Student: The target is a sulfurtransferase from Gammaproteobacteria: MQTINRQELEAMNGRENRDFVLINVLPREDFRREHIRTSINIPKACEDFAEQVERVAGSKERNVVLYCANFDCPLSTEAAHKLDEAGFRHVYDYEGGTADWLQNHH

The starting binder is a 120-residue nanobody: EVQLVESGGGLVQPGGSLTLSCAASGFTVSTARMAWYRQAPGKKRELVAGVLRSGFTIYMDSVKGRFTISRDNAKNSVYLQMNSLRAEDTAVYYCAALVTSSSGSARWYWGQGTLVTVSS

Modelled complex:
């Protein structure tokens, strides 16, 4: 997997055809409380996480960006590792998470 | 074995400066999320500054503009430059790393800490 910072994610998010999927890996309750508006919730803890991501992305060749709550949260890094092991080709970890995004996009 | 060794703490007057150092072994700092945390007596440990694997840095609001975190990949080390120190910066400072194992589990590792005392 690769890492992605906020400016790089902003650039991807601004493209018209959006050739990536943005995934929040937190539990549903946390996602409902706050999240990046353009993201989809697939909890890392769910039983078939990699299969659900493939269904949403449409293939393992699609660009997938993962994030969770903040700098302290390890879940997006762990989720990215799971997708790498499952054969996803373009996995990005947005380590700054919801906290970084919302601080700069209110 | 993952190890983090802090140095550079000490006694300093308000307005003074210190540089904290963290030497890492057992992993490469560029492959980990690196941070400085601090804990004052009777208080919870709090994030002070972090550097992501990409090199992007973050800071708690009260230290922004006064503290600078940096990473030296060649020396496998992380630094915290602390300027304009205040009494409330008095704490034990810990180097920390989020390291991902070969099994995909990510775990925070901690140094033993270095004491910074800001006093007249």

How does it sit on the target?

Tutor: All the structures and changes in binding we discuss are predictions, not measurements. Numbering runs sequentially along each chain, with no antibody scheme.

The binder's Ala35, Leu47, Leu52, Ile58 and Trp108 gather around Phe71, in a target loop. Arg33, in CDR1, also lies against that ring, hydrogen-bonds to the target's Thr77 and the backbone of Phe71 and Cys73, and forms a salt bridge with its Glu95. Arg53, in CDR2, pairs with the target's Asp93 and Glu95. The binder's Tyr37 and Trp108 hydrogen-bond to target Asp72, while Leu98 and Ala106, in CDR3, meet target Pro74 and Glu78 respectively.

Student: Suppose I claim that the R33Y variant and the starting design bind about equally. True or false?

Tutor: False; the variant is predicted to bind far worse. It cannot be placed reliably on the target. Presumably a neutral, rigid tyrosine cannot reproduce arginine's salt bridge and spread of hydrogen bonds.

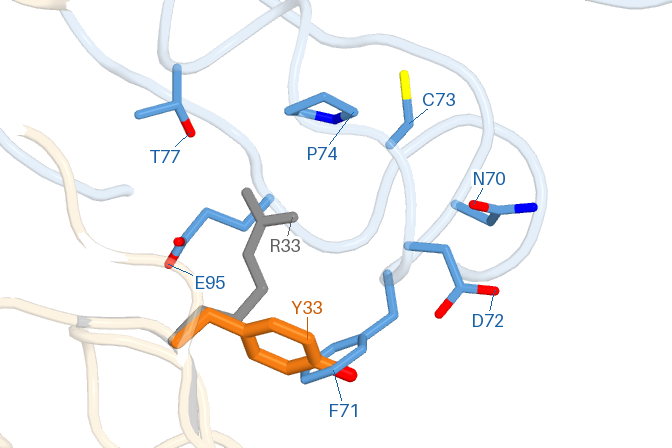
R33Y overlaid on the parent's pose near target Phe71, Cys73, Thr77 and Glu95, with the old side chain gray, the new one orange and target residues blue. Throughout, dashed lines are the polar contacts of just the one model drawn; the text goes by what most predictions agree on, which may be fewer bonds.

Student: Does S101P help or hurt?

Tutor: It is predicted to hurt. Ser101, in CDR3, has no consistent target contact, yet with proline the binder's placement becomes uncertain. The contacts don't explain this, though proline may distort the loop by restricting its backbone.

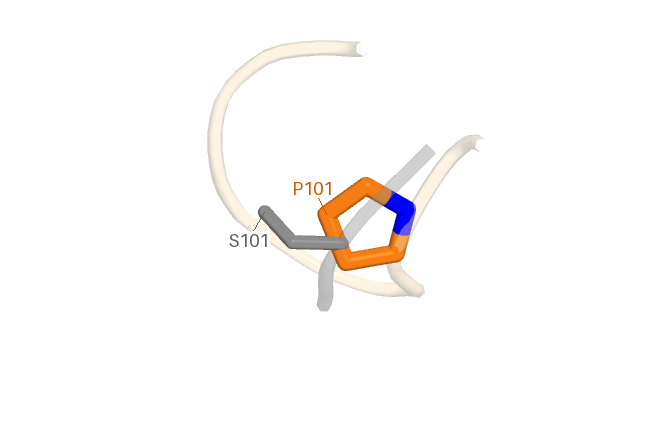
S101P, with no target residue near enough to draw.

Student: True or false: T100L would boost affinity.

Tutor: True, predicted affinity rises greatly. Thr100, in CDR3, only grazes the target's Thr77, whereas leucine rests against both Thr77 and His81, a helical turn apart. Its longer, nonpolar side chain probably covers that patch better. This variant becomes the parent, the design that further mutations build on.

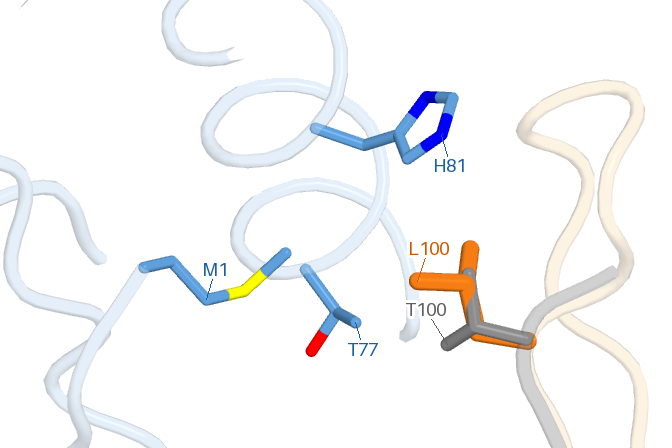
T100L beside target Met1, Thr77 and His81.

Student: If we introduce L100I, should we expect an improvement?

Tutor: No, expect a decline. Isoleucine still meets the target's Thr77 and His81, but a salt bridge that this parent makes between binder Arg33 and target Asp93 disappears. Branching next to the backbone, which isoleucine shares with threonine, may fit less well here.

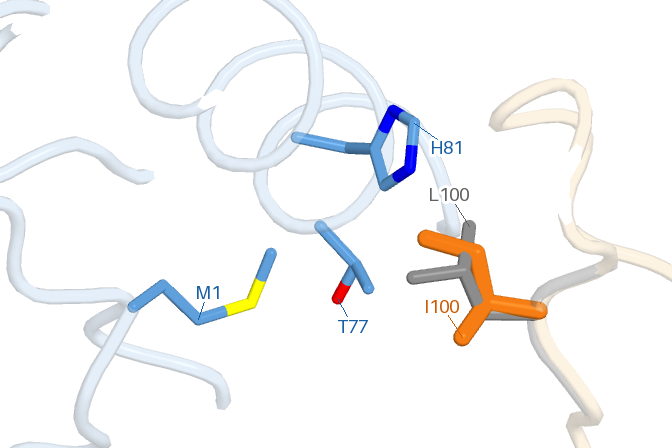
L100I beside target Met1, Thr77 and His81.

Student: Is R33Q likely to strengthen binding?

Tutor: No, it is predicted to weaken it greatly. Glutamine stays against the target's Phe71 and Glu95 but loses arginine's hydrogen bonds and salt bridges. Binder Arg53 also loses a backbone hydrogen bond to target Glu95, and binder Leu100 leaves target Thr77. Merely occupying the space seems insufficient.

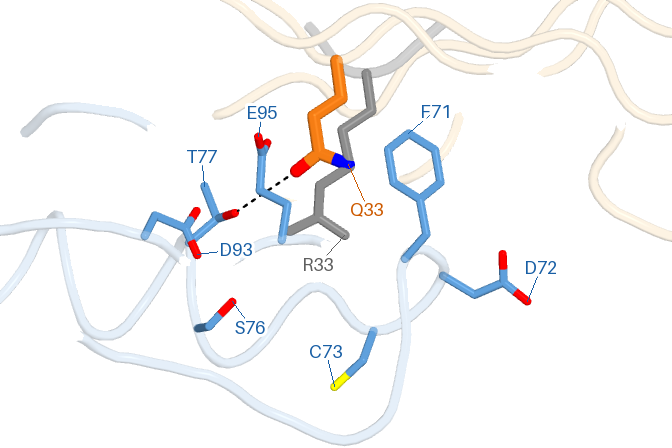
R33Q among target Phe71, Cys73, Thr77, Asp93 and Glu95.

Student: My claim is that the S105N variant and the parent bind about equally. Is that true?

Tutor: True, about equally in the predictions. Either side chain at this CDR3 position only brushes the target's Glu78, so little changes. The parent keeps serine.

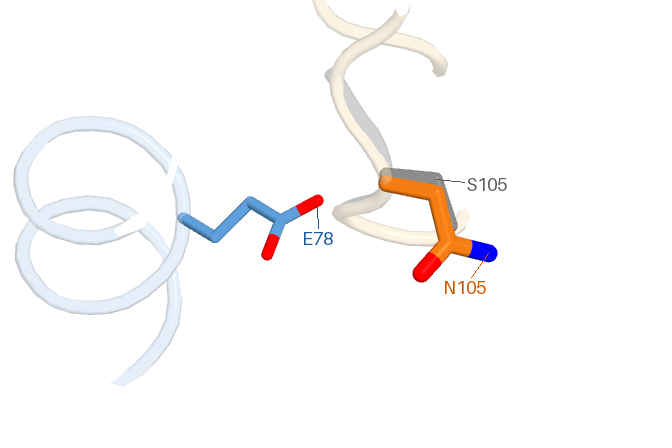
S105N near target Glu78.

Student: Does I58P help or hurt?

Tutor: Neither, as modelled. Proline lies against the target's Phe71 as isoleucine does, which may be why this CDR2 position tolerates it. Isoleucine stays.

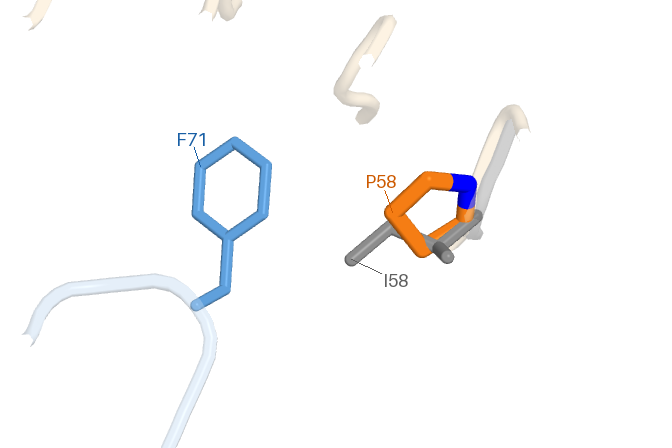
I58P beside target Phe71.

Student: True or false: S54Y would raise affinity.

Tutor: False; computed affinity goes down. Ser54, in CDR2, has only glancing contact with the target's Thr3 and Glu95. Tyrosine settles against target Gln2 and Thr3, but binder Arg53 loses its backbone hydrogen bond to Glu95. In this parent, that loss may outweigh the added contact.

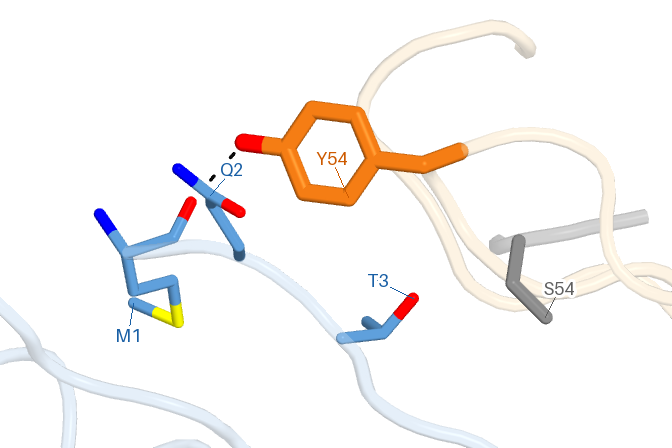
S54Y near target Met1, Gln2 and Thr3.

Student: Should we expect the binder to improve with R33K?

Tutor: No, expect a decline. Lysine keeps contact with the target's Phe71 and Glu95, including the hydrogen bond to Phe71's backbone, but loses the bonds to Cys73 and Thr77 and the salt bridges. Binder Tyr37 gains some packing against target Asp72. Lysine costs less than tyrosine or glutamine, which suggests that charge helps, but that the full network needs arginine's broad guanidinium group.

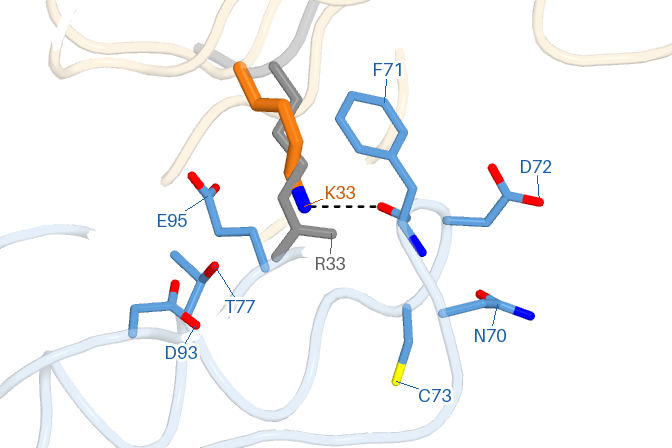
R33K among target Phe71, Cys73, Thr77, Asp93 and Glu95.

Student: Is G104L likely to tighten binding?

Tutor: No, predicted binding is far weaker. Gly104, in CDR3, skims the target's Glu78 and His81. Leucine presses against target His81 and Glu85, while binder Leu100 loses contact with target Thr77. The added bulk may shift the loop, or the loop may need glycine's flexibility.

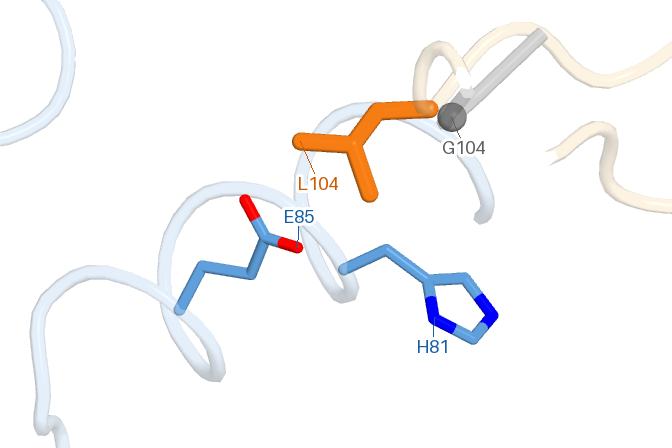
G104L beside target His81 and Glu85.

Student: Say I claim that the A106K variant binds about as well as the parent. True or false?

Tutor: False; it is expected to bind far worse. The binder's Ala106 sits against target Glu78 and hydrogen-bonds to it through its own backbone. With lysine, no dependable binding arrangement emerges. A positive charge near glutamate sounds attractive, but there may be no room for so long a side chain.

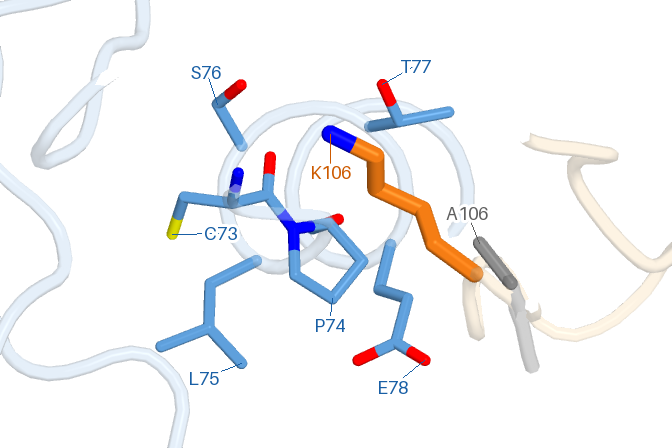
A106K overlaid on the parent's pose, with target residues Cys73 through Glu78.

Student: Does S105G help or hurt?

Tutor: It hurts, according to the prediction. Glycine, like serine, scarcely reaches the target's Glu78, so the contacts offer no explanation. Since asparagine is tolerated, glycine perhaps leaves the loop too loose.

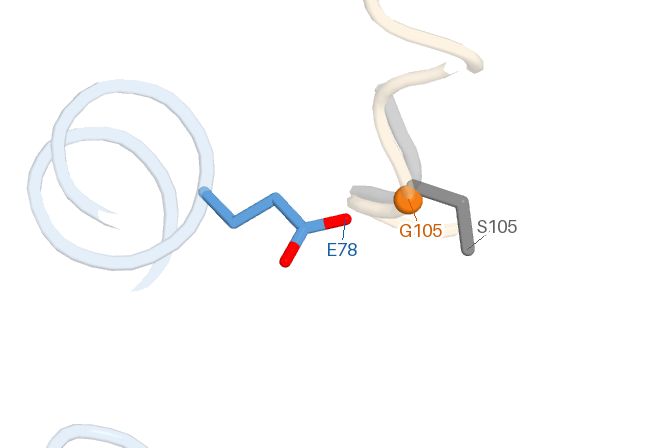
S105G near target Glu78.

Student: True or false: L52Y would boost affinity.

Tutor: True, modelled affinity goes up. Tyrosine keeps leucine's contacts with the target's Phe71 and Glu95 and extends to Gly96. The broader ring plausibly covers more of this loop surface, although binder Arg33 gives up its salt bridge to target Asp93. The parent is now T100L/L52Y.

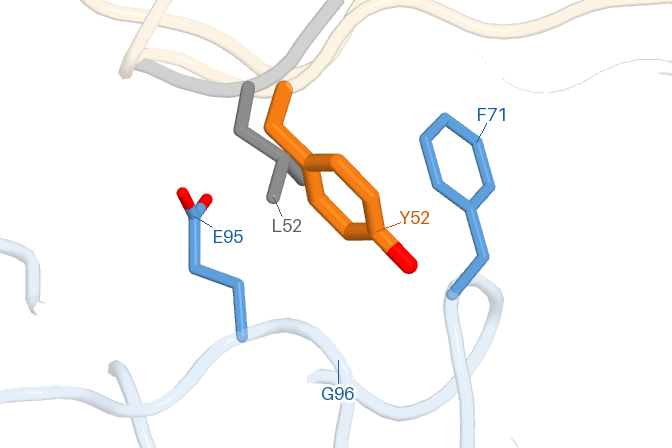
L52Y beside target Phe71, Glu95 and Gly96.

Student: If we introduce F56N, should the binder improve?

Tutor: Yes, improvement is expected. This CDR2 position trades faint contact with the target's Gln7 for faint contact with its Asn5, which hardly explains the gain. A smaller, polar residue may suit the rim of the interface better than a hydrophobic ring. The parent becomes T100L/L52Y/F56N.

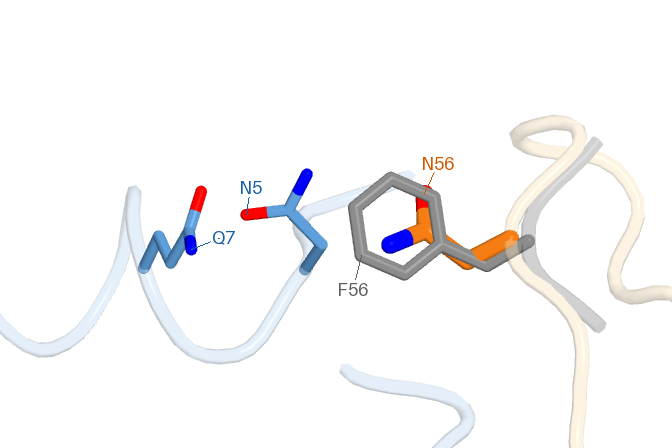
F56N near target Asn5 and Gln7.

Student: Is T31S likely to strengthen binding?

Tutor: No, it is predicted to be neutral. Neither residue at this CDR1 position keeps in contact with the target, and threonine stays.

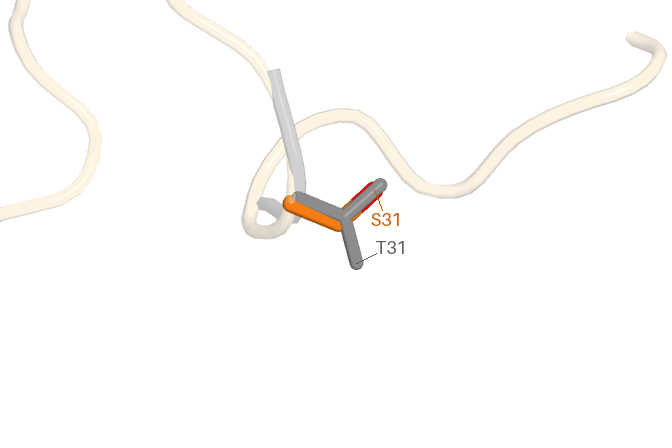
T31S, with no target residue near enough to draw.

Student: On this parent, I claim that G104L leaves binding about equal. True or false?

Tutor: False; predicted binding is worse, though the drop is smaller than before. Leucine again replaces glycine's light contacts with packing against the target's His81 and Glu85. This time binder Leu100 keeps its contacts, so disturbing it cannot be the whole explanation. A loop shape that favors glycine would fit both results.

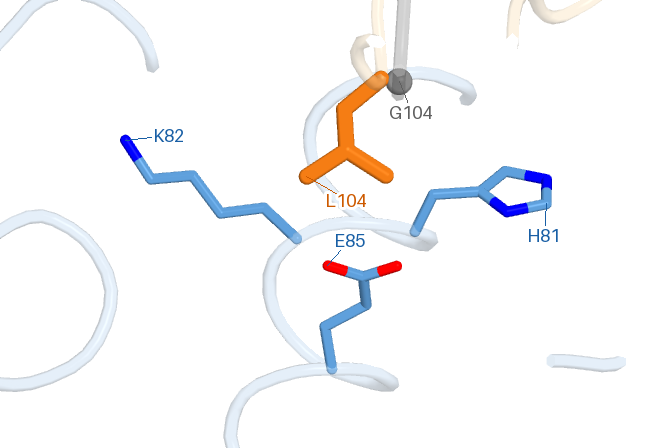
G104L beside target His81, Lys82 and Glu85.

Student: Does N56S help or hurt?

Tutor: Neither, by prediction. Serine grazes the target's Asn5 just as asparagine does, consistent with this spot accepting small polar residues without needing a particular bond. Asparagine stays.

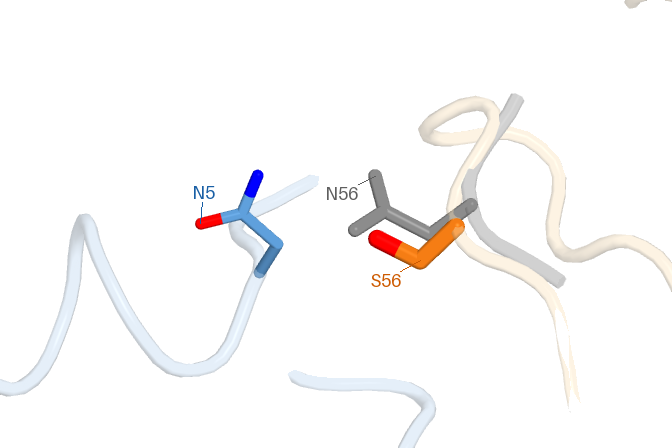
N56S near target Asn5.

Student: True or false: R53L would increase affinity.

Tutor: False; predicted affinity falls. Leucine preserves the packing against the target's Thr3 and Glu95 and the backbone hydrogen bond to Glu95, but cannot form the salt bridges to Asp93 and Glu95. Binder Arg33 regains its bridge to Asp93, apparently without making up for the missing charge.

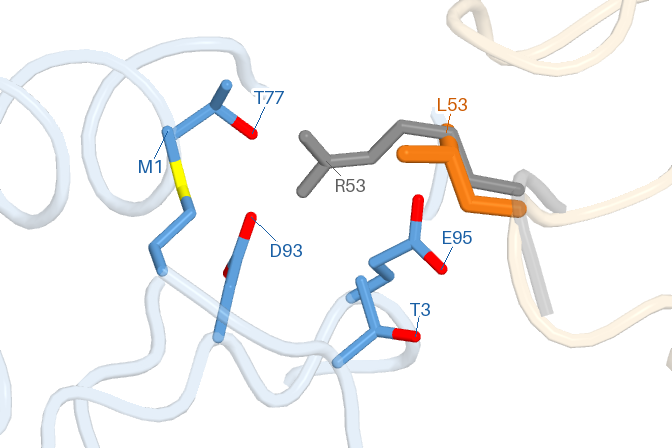
R53L among target Thr3, Asp93 and Glu95.

Student: If we put S54Y into the current parent, should we expect an improvement?

Tutor: No, expect no meaningful change. Where serine only brushes the target, tyrosine now lies against its Thr3, Asn5 and Glu8 and hydrogen-bonds to Glu8. Binder Arg53 keeps its backbone hydrogen bond, perhaps explaining why the earlier penalty is absent. Still, the extra contacts bring no predicted gain, so serine stays.

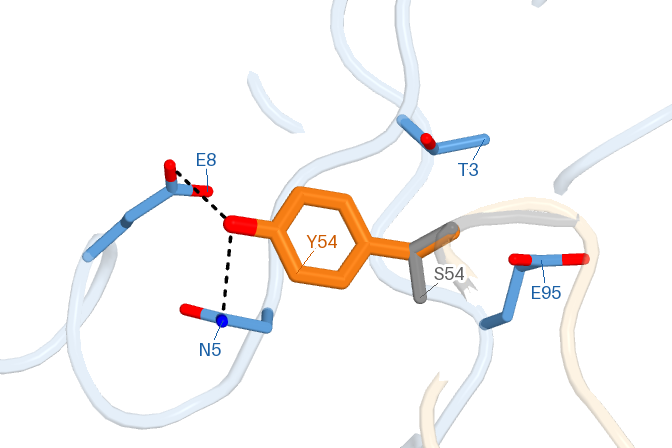
S54Y near target Thr3, Asn5, Glu8 and Glu95.

Student: Which design comes out best overall?

Tutor: T100L/L52Y/F56N, which has a confidently modelled interface and is predicted to bind far better than the start. Its sequence is: EVQLVESGGGLVQPGGSLTLSCAASGFTVSTARMAWYRQAPGKKRELVAGVYRSGNTIYMDSVKGRFTISRDNAKNSVYLQMNSLRAEDTAVYYCAALVLSSSGSARWYWGQGTLVTVSS

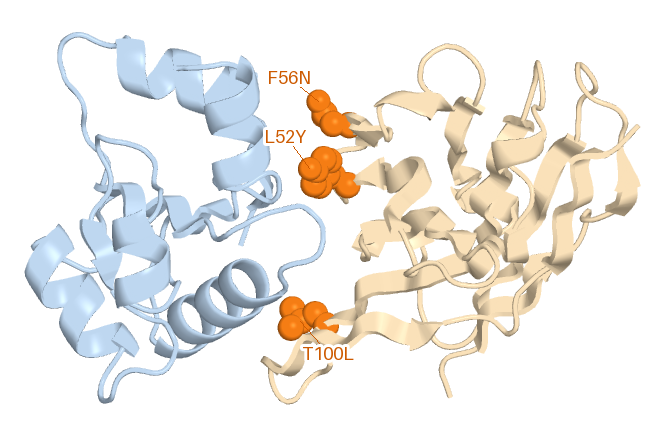
The whole final complex, with the target pale blue, the binder pale orange and the side chains from T100L/L52Y/F56N as orange spheres.

Student: So what does this target want from a binder?

Tutor: The predictions favor a nonpolar and aromatic pocket around the target's Phe71, with arginines facing its acidic Asp93 and Glu95. Binder Arg33 supplies hydrogen bonds that even lysine cannot fully replace, and Arg53 adds salt bridges. The binder's Ala35, Tyr37, Leu47, Leu98 and Trp108 also line the interface, though no variant tests them.

Around that core, they favor leucine at binder position 100 against the target's Thr77 and His81, tyrosine at 52 reaching its Gly96, and a small polar residue at 56.

They argue against replacing either arginine, and in CDR3 against isoleucine at 100, proline at 101, glycine at 105, and bulk in place of Gly104 or Ala106. Nor do they reward contact for its own sake: tyrosine at 54 and leucine at 104 both touch more of the target, and neither improves predicted binding.